A tryptophan stands just ahead of the Cys-Asp-Thr-Cys motif of the target, a thioredoxin family protein from a Betaproteobacteria bacterium. The binder facing it is a nanobody, numbered sequentially rather than by an antibody scheme. Nothing here is measured: structures and outcomes alike are computed predictions.

Target: MPRRSSLNSQASTTSPAMPATACIESAMVVVSCLCAEWCDTCVDYRPGFLALAQKFPDAQFRWIDIEDQADEVGDLEVENFPTIRVTRGSEVLFHGTQLPIHAHLERLLEELFARQGK

Starting nanobody: QVQLVESGGGLVQAGGSLRLSCAASRRDLVYYNMAWFRQAPGKEREFVAKIGAFLGTTTYGDSVKGRFTISRDNAEYLVYLQMDSLKPEDTAVYYCAAYSYYGSHRDEEWIDYWGQGTQVTVSS

This is the structural model for those sequences.
Amino acid sequence: MPRRSSLNSQASTTSPAMPATACIESAMVVVSCLCAEWCDTCVDYRPGFLALAQKFPDAQFRWIDIEDQADEVGDLEVENFPTIRVTRGSEVLFHGTQLPIHAHLERLLEELFARQGK
Amino acid sequence: QVQLVESGGGLVQAGGSLRLSCAASRRDLVYYNMAWFRQAPGKEREFVAKIGAFLGTTTYGDSVKGRFTISRDNAEYLVYLQMDSLKPEDTAVYYCAAYSYYGSHRDEEWIDYWGQGTQVTVSS
């Protein structure tokens, strides 16, 4: 797959009792920041947002400019900046405005992924 | 009711330095982006520098980059502008300004609060 997928089609099951490891399309976690280039705080926030991806290698981090990518934003609610949206496949795990503090986002993601890591 | 009070302006020779201060009368302004603007006689007010509320990220106008430094002391509710290597072209009234962190310095309609201004005069 051209996307960097963690799907391991080479994984040989080590136990016959395990169900066949289906190549289930993994629901990729996507962390999106919805922002605007004209917003000073958005400009300031972007580098640390993208750098945070290094701590969450199983998630895709996306920067979405609400004017340049208006089609992708669609009817999503963006009242203030930054707006964070976390999805897994079609499931919305979080959508809301956050203070522009990268440590707050890191904590949010740790909490969301702890619930998902069950 | 919000007041921004600038101080530290004055007359200085070219090549000299000044430090401007801006005192905020309300503590909740620590959650605002803070900026300096200036207006020379007969010219439109222009952006000088800003410092972000949460990350402390600074941005400078091209004509002052490398010579001016903005900083803030949130514990004392102060914003500073250190002006080094001053030139006669820096002569202006300098204004402290505050705007919501999701706003822009590029559009003065975002500015919620302005100081009264302090005069800086740089003699050749």

Each design mutates the binder and is compared with the incumbent, the best so far, which stays in place unless a replacement is stated.

Problem. Binder Asp107, in CDR3, has no steady target contact. Could Asp107Asn give a tighter predicted hold on the target?

Solution. No, the predicted hold stays similar. Asparagine also makes no lasting contact, so this charge probably matters little.

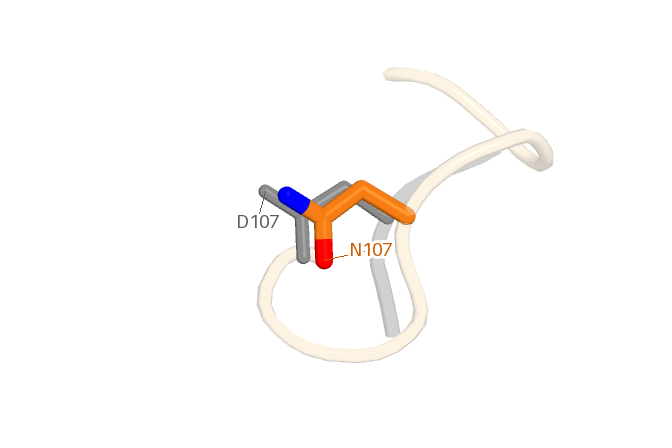
Asp107Asn, with no target residue near enough to draw; close-ups show old side chains gray, new ones orange and target residues blue. Only one of the repeated predictions is pictured each time, with dashes for its possible hydrogen bonds; the discussion ignores those that don't recur across predictions.

Problem. Ser104, in CDR3, lies against target Trp38 and hydrogen-bonds to its backbone. Can Ser104Tyr be regarded as beneficial for modelled engagement?

Solution. No, it is predicted to be highly detrimental. Tyrosine still touches Trp38 but loses the hydrogen bond, probably because its hydroxyl sits too far out.

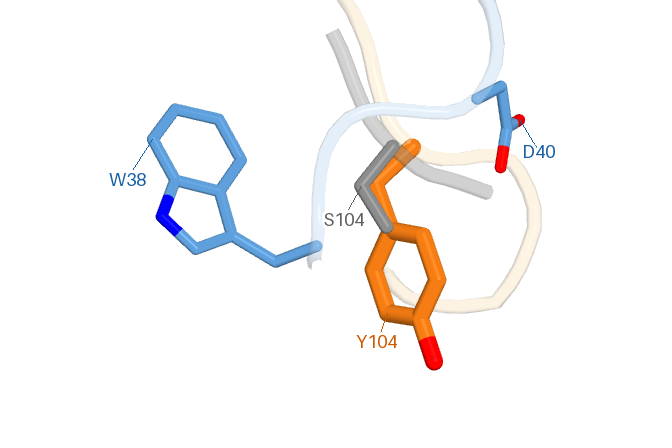
Ser104Tyr with target Trp38 and Asp40.

Problem. Lys50, in CDR2, forms a salt bridge with target Asp44. Predict the outcome of Lys50His on complex formation.

Solution. Complex formation is predicted to be strongly disfavoured. Histidine only grazes target Asp40 and Asp44. Shorter and mostly uncharged, it seems unable to replace the salt bridge.

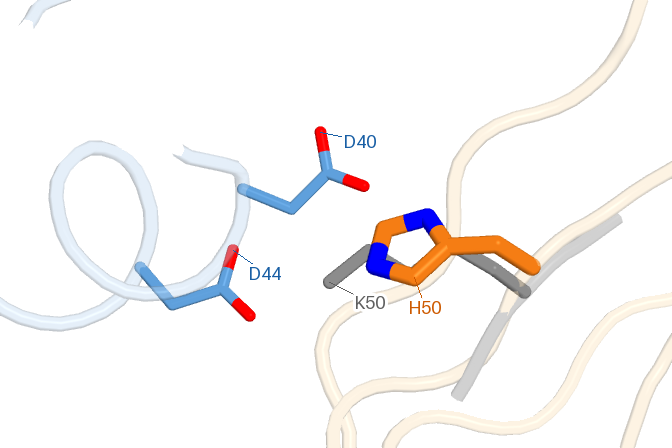
Lys50His with target Asp40 and Asp44.

Problem. Gly103, in CDR3, hydrogen-bonds backbone to backbone with target Asp40. Could Gly103Ser tighten the predicted hold?

Solution. No, a far looser hold is predicted. Serine has no steady contact, and binder Trp110 leaves target Trp38. The loop may need glycine's conformational freedom to approach so closely.

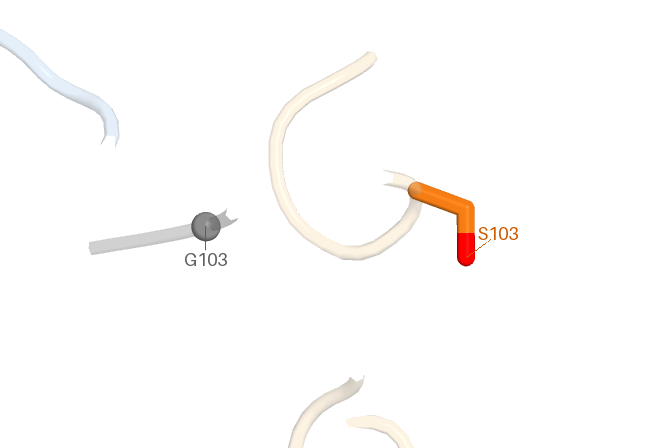
Gly103Ser, with the old binder laid onto the new pose and no target residue near enough to draw.

Problem. His105, in CDR3, rests on target Asp40 and hydrogen-bonds to it through backbone and side chain. Can His105Arg be considered beneficial for modelled engagement?

Solution. No, it is predicted to be severely detrimental. The binder cannot be placed reliably, so its contacts are uncertain. Arginine's charge suits aspartate, but its length may spoil the fit.

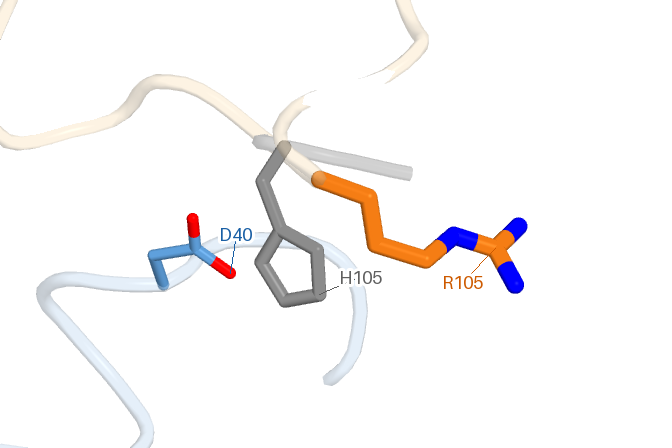
His105Arg with target Asp40.

Problem. Tyr31, in CDR1, makes no lasting target contact. Predict the outcome of Tyr31Asp on complex formation.

Solution. Complex formation is predicted to be favoured, and this design becomes the incumbent. Aspartate makes no steady contact either, so the contacts leave the gain unexplained.

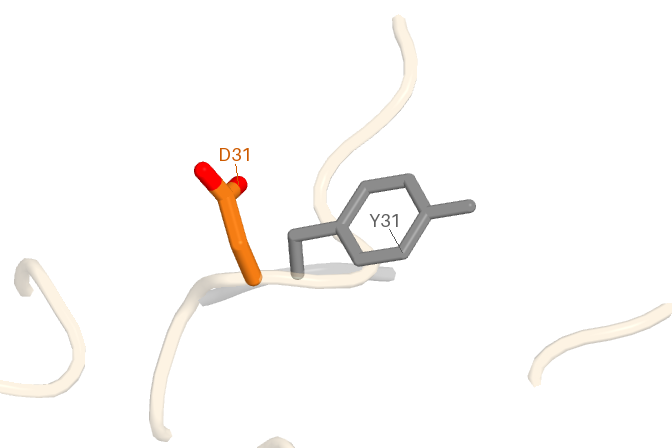
Tyr31Asp, with no target residue near enough to draw.

Problem. Leu55, in CDR2, nestles against target Asp44 and His102. Could Leu55Gly give a tighter predicted hold?

Solution. No, the predicted hold is much looser. Glycine loses that packing and binder Phe54 slips off target Leu99, although binder Lys50 now touches target Asp40. Leucine's bulk probably helps seat CDR2.

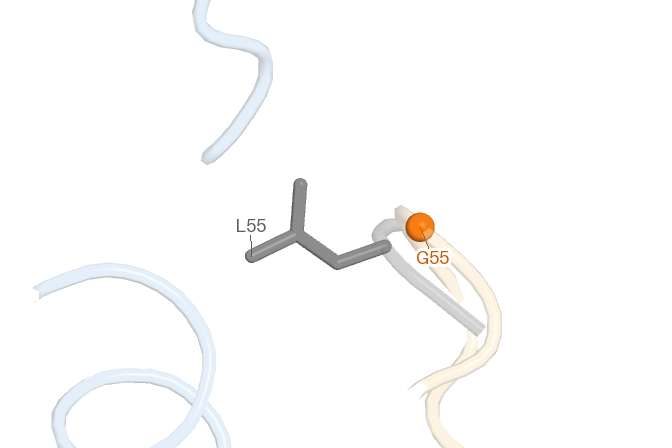
Leu55Gly, with the old binder laid onto the new pose and no target residue near enough to draw.

Problem. Tyr101, in CDR3, contacts target Thr41 and Pro100, its backbone hydrogen-bonding to Thr41. Can Tyr101Leu be regarded as beneficial for modelled engagement?

Solution. Yes, it is predicted to be beneficial, and joins Tyr31Asp in the incumbent. Leucine keeps those contacts, while binder Tyr102 gains target Trp38 and Phe81. A smaller hydrophobic side chain may let the loop settle closer.

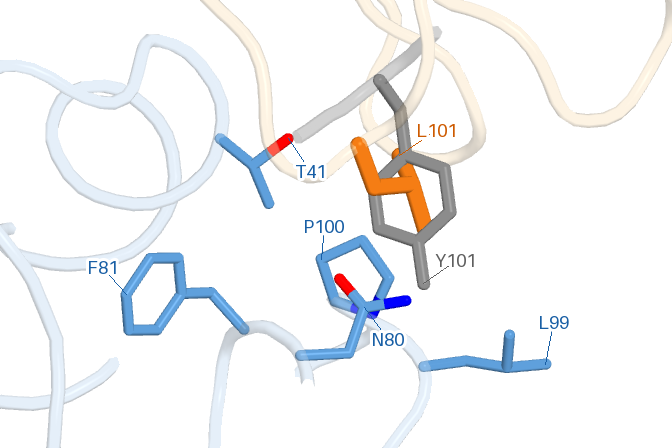
Tyr101Leu with target Thr41, Asn80, Phe81, Leu99 and Pro100.

Problem. Trp110, in CDR3, leans on target Trp38. Predict the outcome of Trp110Tyr on complex formation.

Solution. Complex formation is predicted to be essentially unaffected. Tyrosine keeps the contact, one aromatic ring apparently standing in for another.

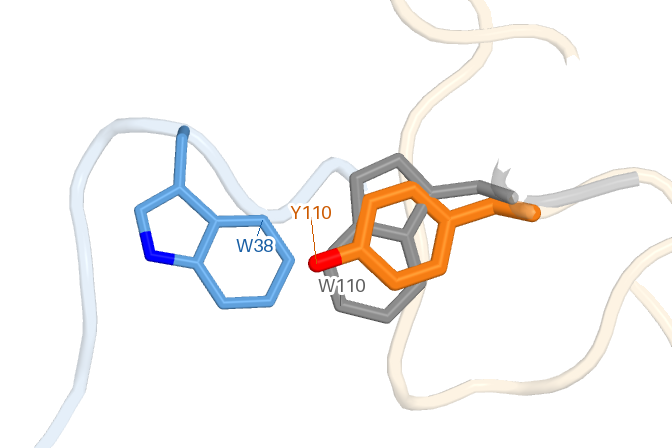
Trp110Tyr with target Trp38.

Problem. The incumbent retains Trp110 against target Trp38. Could Trp110Ser tighten the predicted hold?

Solution. No, the predicted hold stays similar. Serine has no steady contact and binder Tyr102 leaves Trp38, but binder Ser104 gains a hydrogen bond to target Asp40, which may compensate.

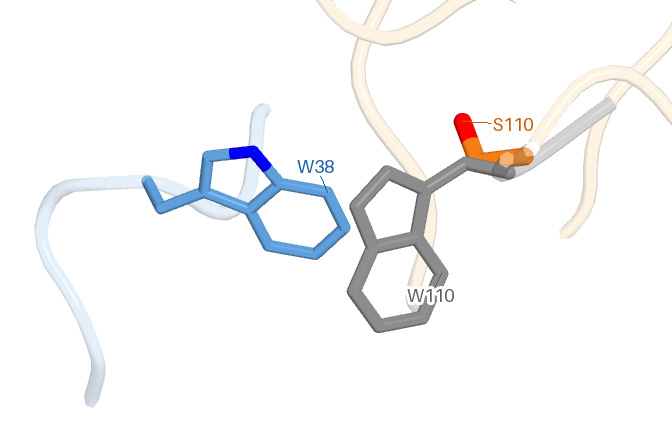
Trp110Ser with target Trp38.

Problem. Leu101 sits against target Thr41 and Pro100, with a backbone hydrogen bond to Thr41. Can Leu101Trp be considered beneficial for modelled engagement?

Solution. No, it is predicted to be strongly detrimental. Tryptophan keeps those contacts, reaches target Leu99 and hydrogen-bonds to the backbone of target Phe81. However, binder Leu55 loses a contact with target Tyr45, and binder Tyr102 leaves target Trp38. The large ring probably displaces its neighbours.

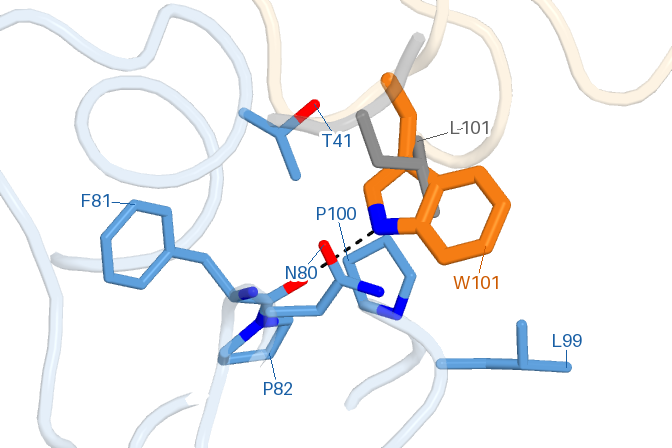
Leu101Trp with target Thr41, Phe81, Leu99 and Pro100 among the residues drawn.

Problem. Phe54, in CDR2, covers target Leu99, Pro100 and Ile101. Predict the outcome of Phe54Val on complex formation.

Solution. Complex formation is predicted to be heavily disfavoured. Valine reaches only Pro100 and Ile101, while binder Leu55 and Tyr102 lose target Tyr45 and Trp38, respectively. Valine seems too small for this hydrophobic patch.

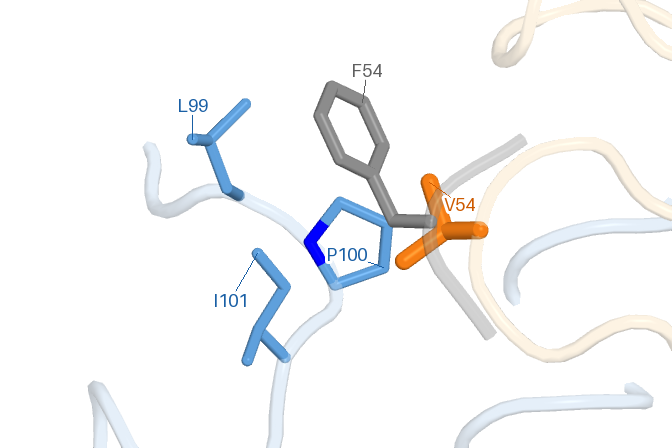
Phe54Val with target Leu99, Pro100 and Ile101.

Problem. Binder Tyr102, in CDR3, touches target Trp38, Asn80 and Phe81. Could Tyr102Phe give a tighter predicted hold?

Solution. No, the predicted hold is about the same. Phenylalanine touches the same residues, suggesting that the hydroxyl contributes little.

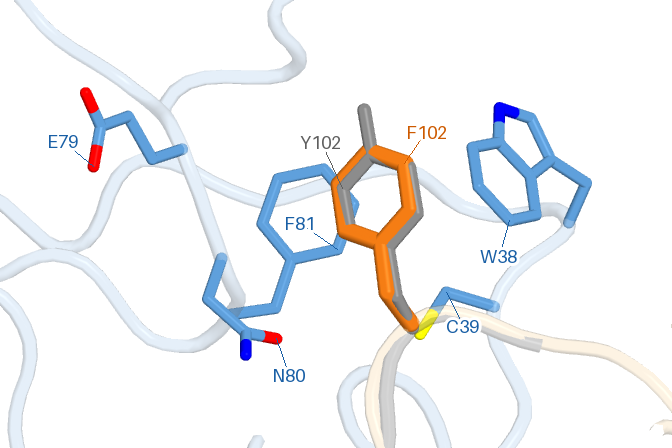
Tyr102Phe with target Trp38, Cys39, Glu79, Asn80 and Phe81.

Problem. Binder Trp110 still meets target Trp38. Can Trp110Ile be regarded as beneficial for modelled engagement?

Solution. No, it is predicted to be detrimental. Isoleucine loses the contact, but so does the tolerated serine, so that alone is no explanation. Its branched shape may suit the loop poorly.

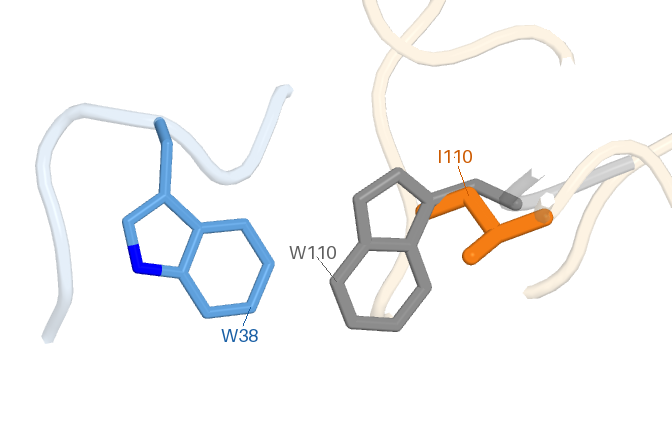
Trp110Ile with target Trp38.

Problem. The incumbent's Ser104 hydrogen-bonds to the backbone of target Trp38. Predict the outcome of Ser104Arg on complex formation.

Solution. Complex formation is predicted to be greatly disfavoured. Like tyrosine, arginine lies against Trp38 without the hydrogen bond, suggesting that this position needs a short polar side chain.

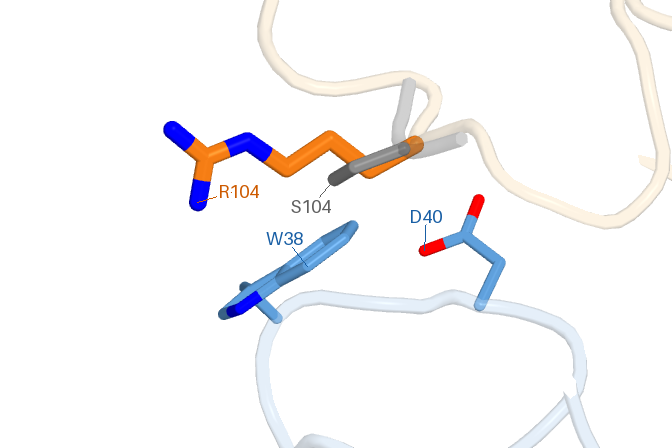
Ser104Arg with target Trp38 and Asp40.

Problem. Binder Tyr102 rests its ring against target Trp38, Asn80 and Phe81. Could Tyr102Asn tighten the predicted hold?

Solution. Yes, a tighter hold is predicted, and the mutation enters the incumbent. Asparagine gives up Trp38 but stays against Asn80 and Phe81, hydrogen-bonding to Asn80 and the Phe81 backbone. Binder Asn33 also gains a hydrogen bond to target Thr41. The amide probably satisfies polar groups that both rings leave unpaired.

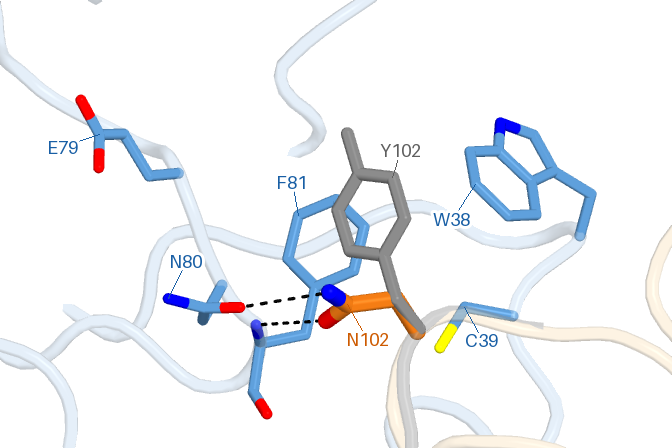
Tyr102Asn with target Trp38, Cys39, Glu79, Asn80 and Phe81.

Problem. Asn33, in CDR1, now hydrogen-bonds to target Thr41. Can Asn33Leu be considered beneficial for modelled engagement?

Solution. No, it is predicted to be highly detrimental. No dependable placement emerges, leaving the new contacts unknown. Leucine is similar in size but its side chain cannot hydrogen-bond, which may explain the loss.

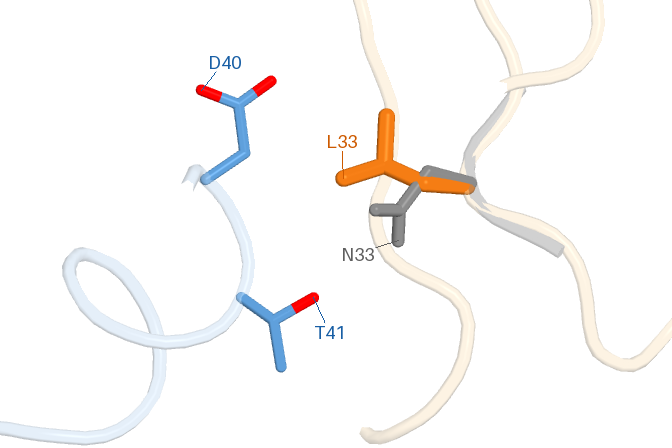
Asn33Leu, laid onto the earlier design's pose, with target Asp40 and Thr41.

The best design overall is Tyr31Asp/Tyr101Leu/Tyr102Asn, with a confidently modelled interface and a far better predicted outcome than the starting nanobody.

Final nanobody: QVQLVESGGGLVQAGGSLRLSCAASRRDLVDYNMAWFRQAPGKEREFVAKIGAFLGTTTYGDSVKGRFTISRDNAEYLVYLQMDSLKPEDTAVYYCAAYSLNGSHRDEEWIDYWGQGTQVTVSS

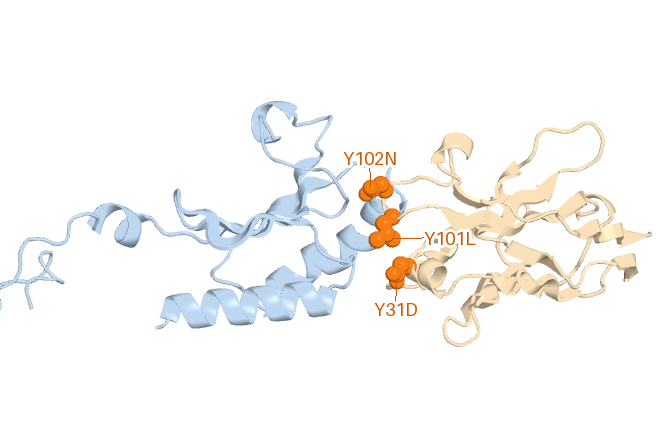
The final complex, with the target pale blue, the binder pale orange and side chains that differ from the start as orange spheres.

The predictions favour a close polar fit around target Trp38, Asp40 and Thr41. On the binder, this means glycine at 103, a small hydroxyl at 104, histidine at 105 and asparagine at 33, alongside the unvaried Tyr99, which hydrogen-bonds to Asp40. Binder Lys50 supplies a long positive side chain for target Asp44, and binder Asn102 an amide for target Asn80 and the Phe81 backbone.

They also favour hydrophobic side chains of matched size: binder Phe54 over target Leu99, Pro100 and Ile101, binder Leu55 against target Asp44, Tyr45 and His102, and binder Leu101 beside target Thr41 and Pro100. Aspartate is preferred to tyrosine at binder position 31 for unclear reasons, while 107 accepts asparagine and 110 accepts tyrosine or serine, though not isoleucine.

The predictions argue against shrinking binder positions 54 or 55, enlarging 103, 104 or 105, placing tryptophan at 101, or giving up the salt bridge at 50 or the hydrogen bond at 33.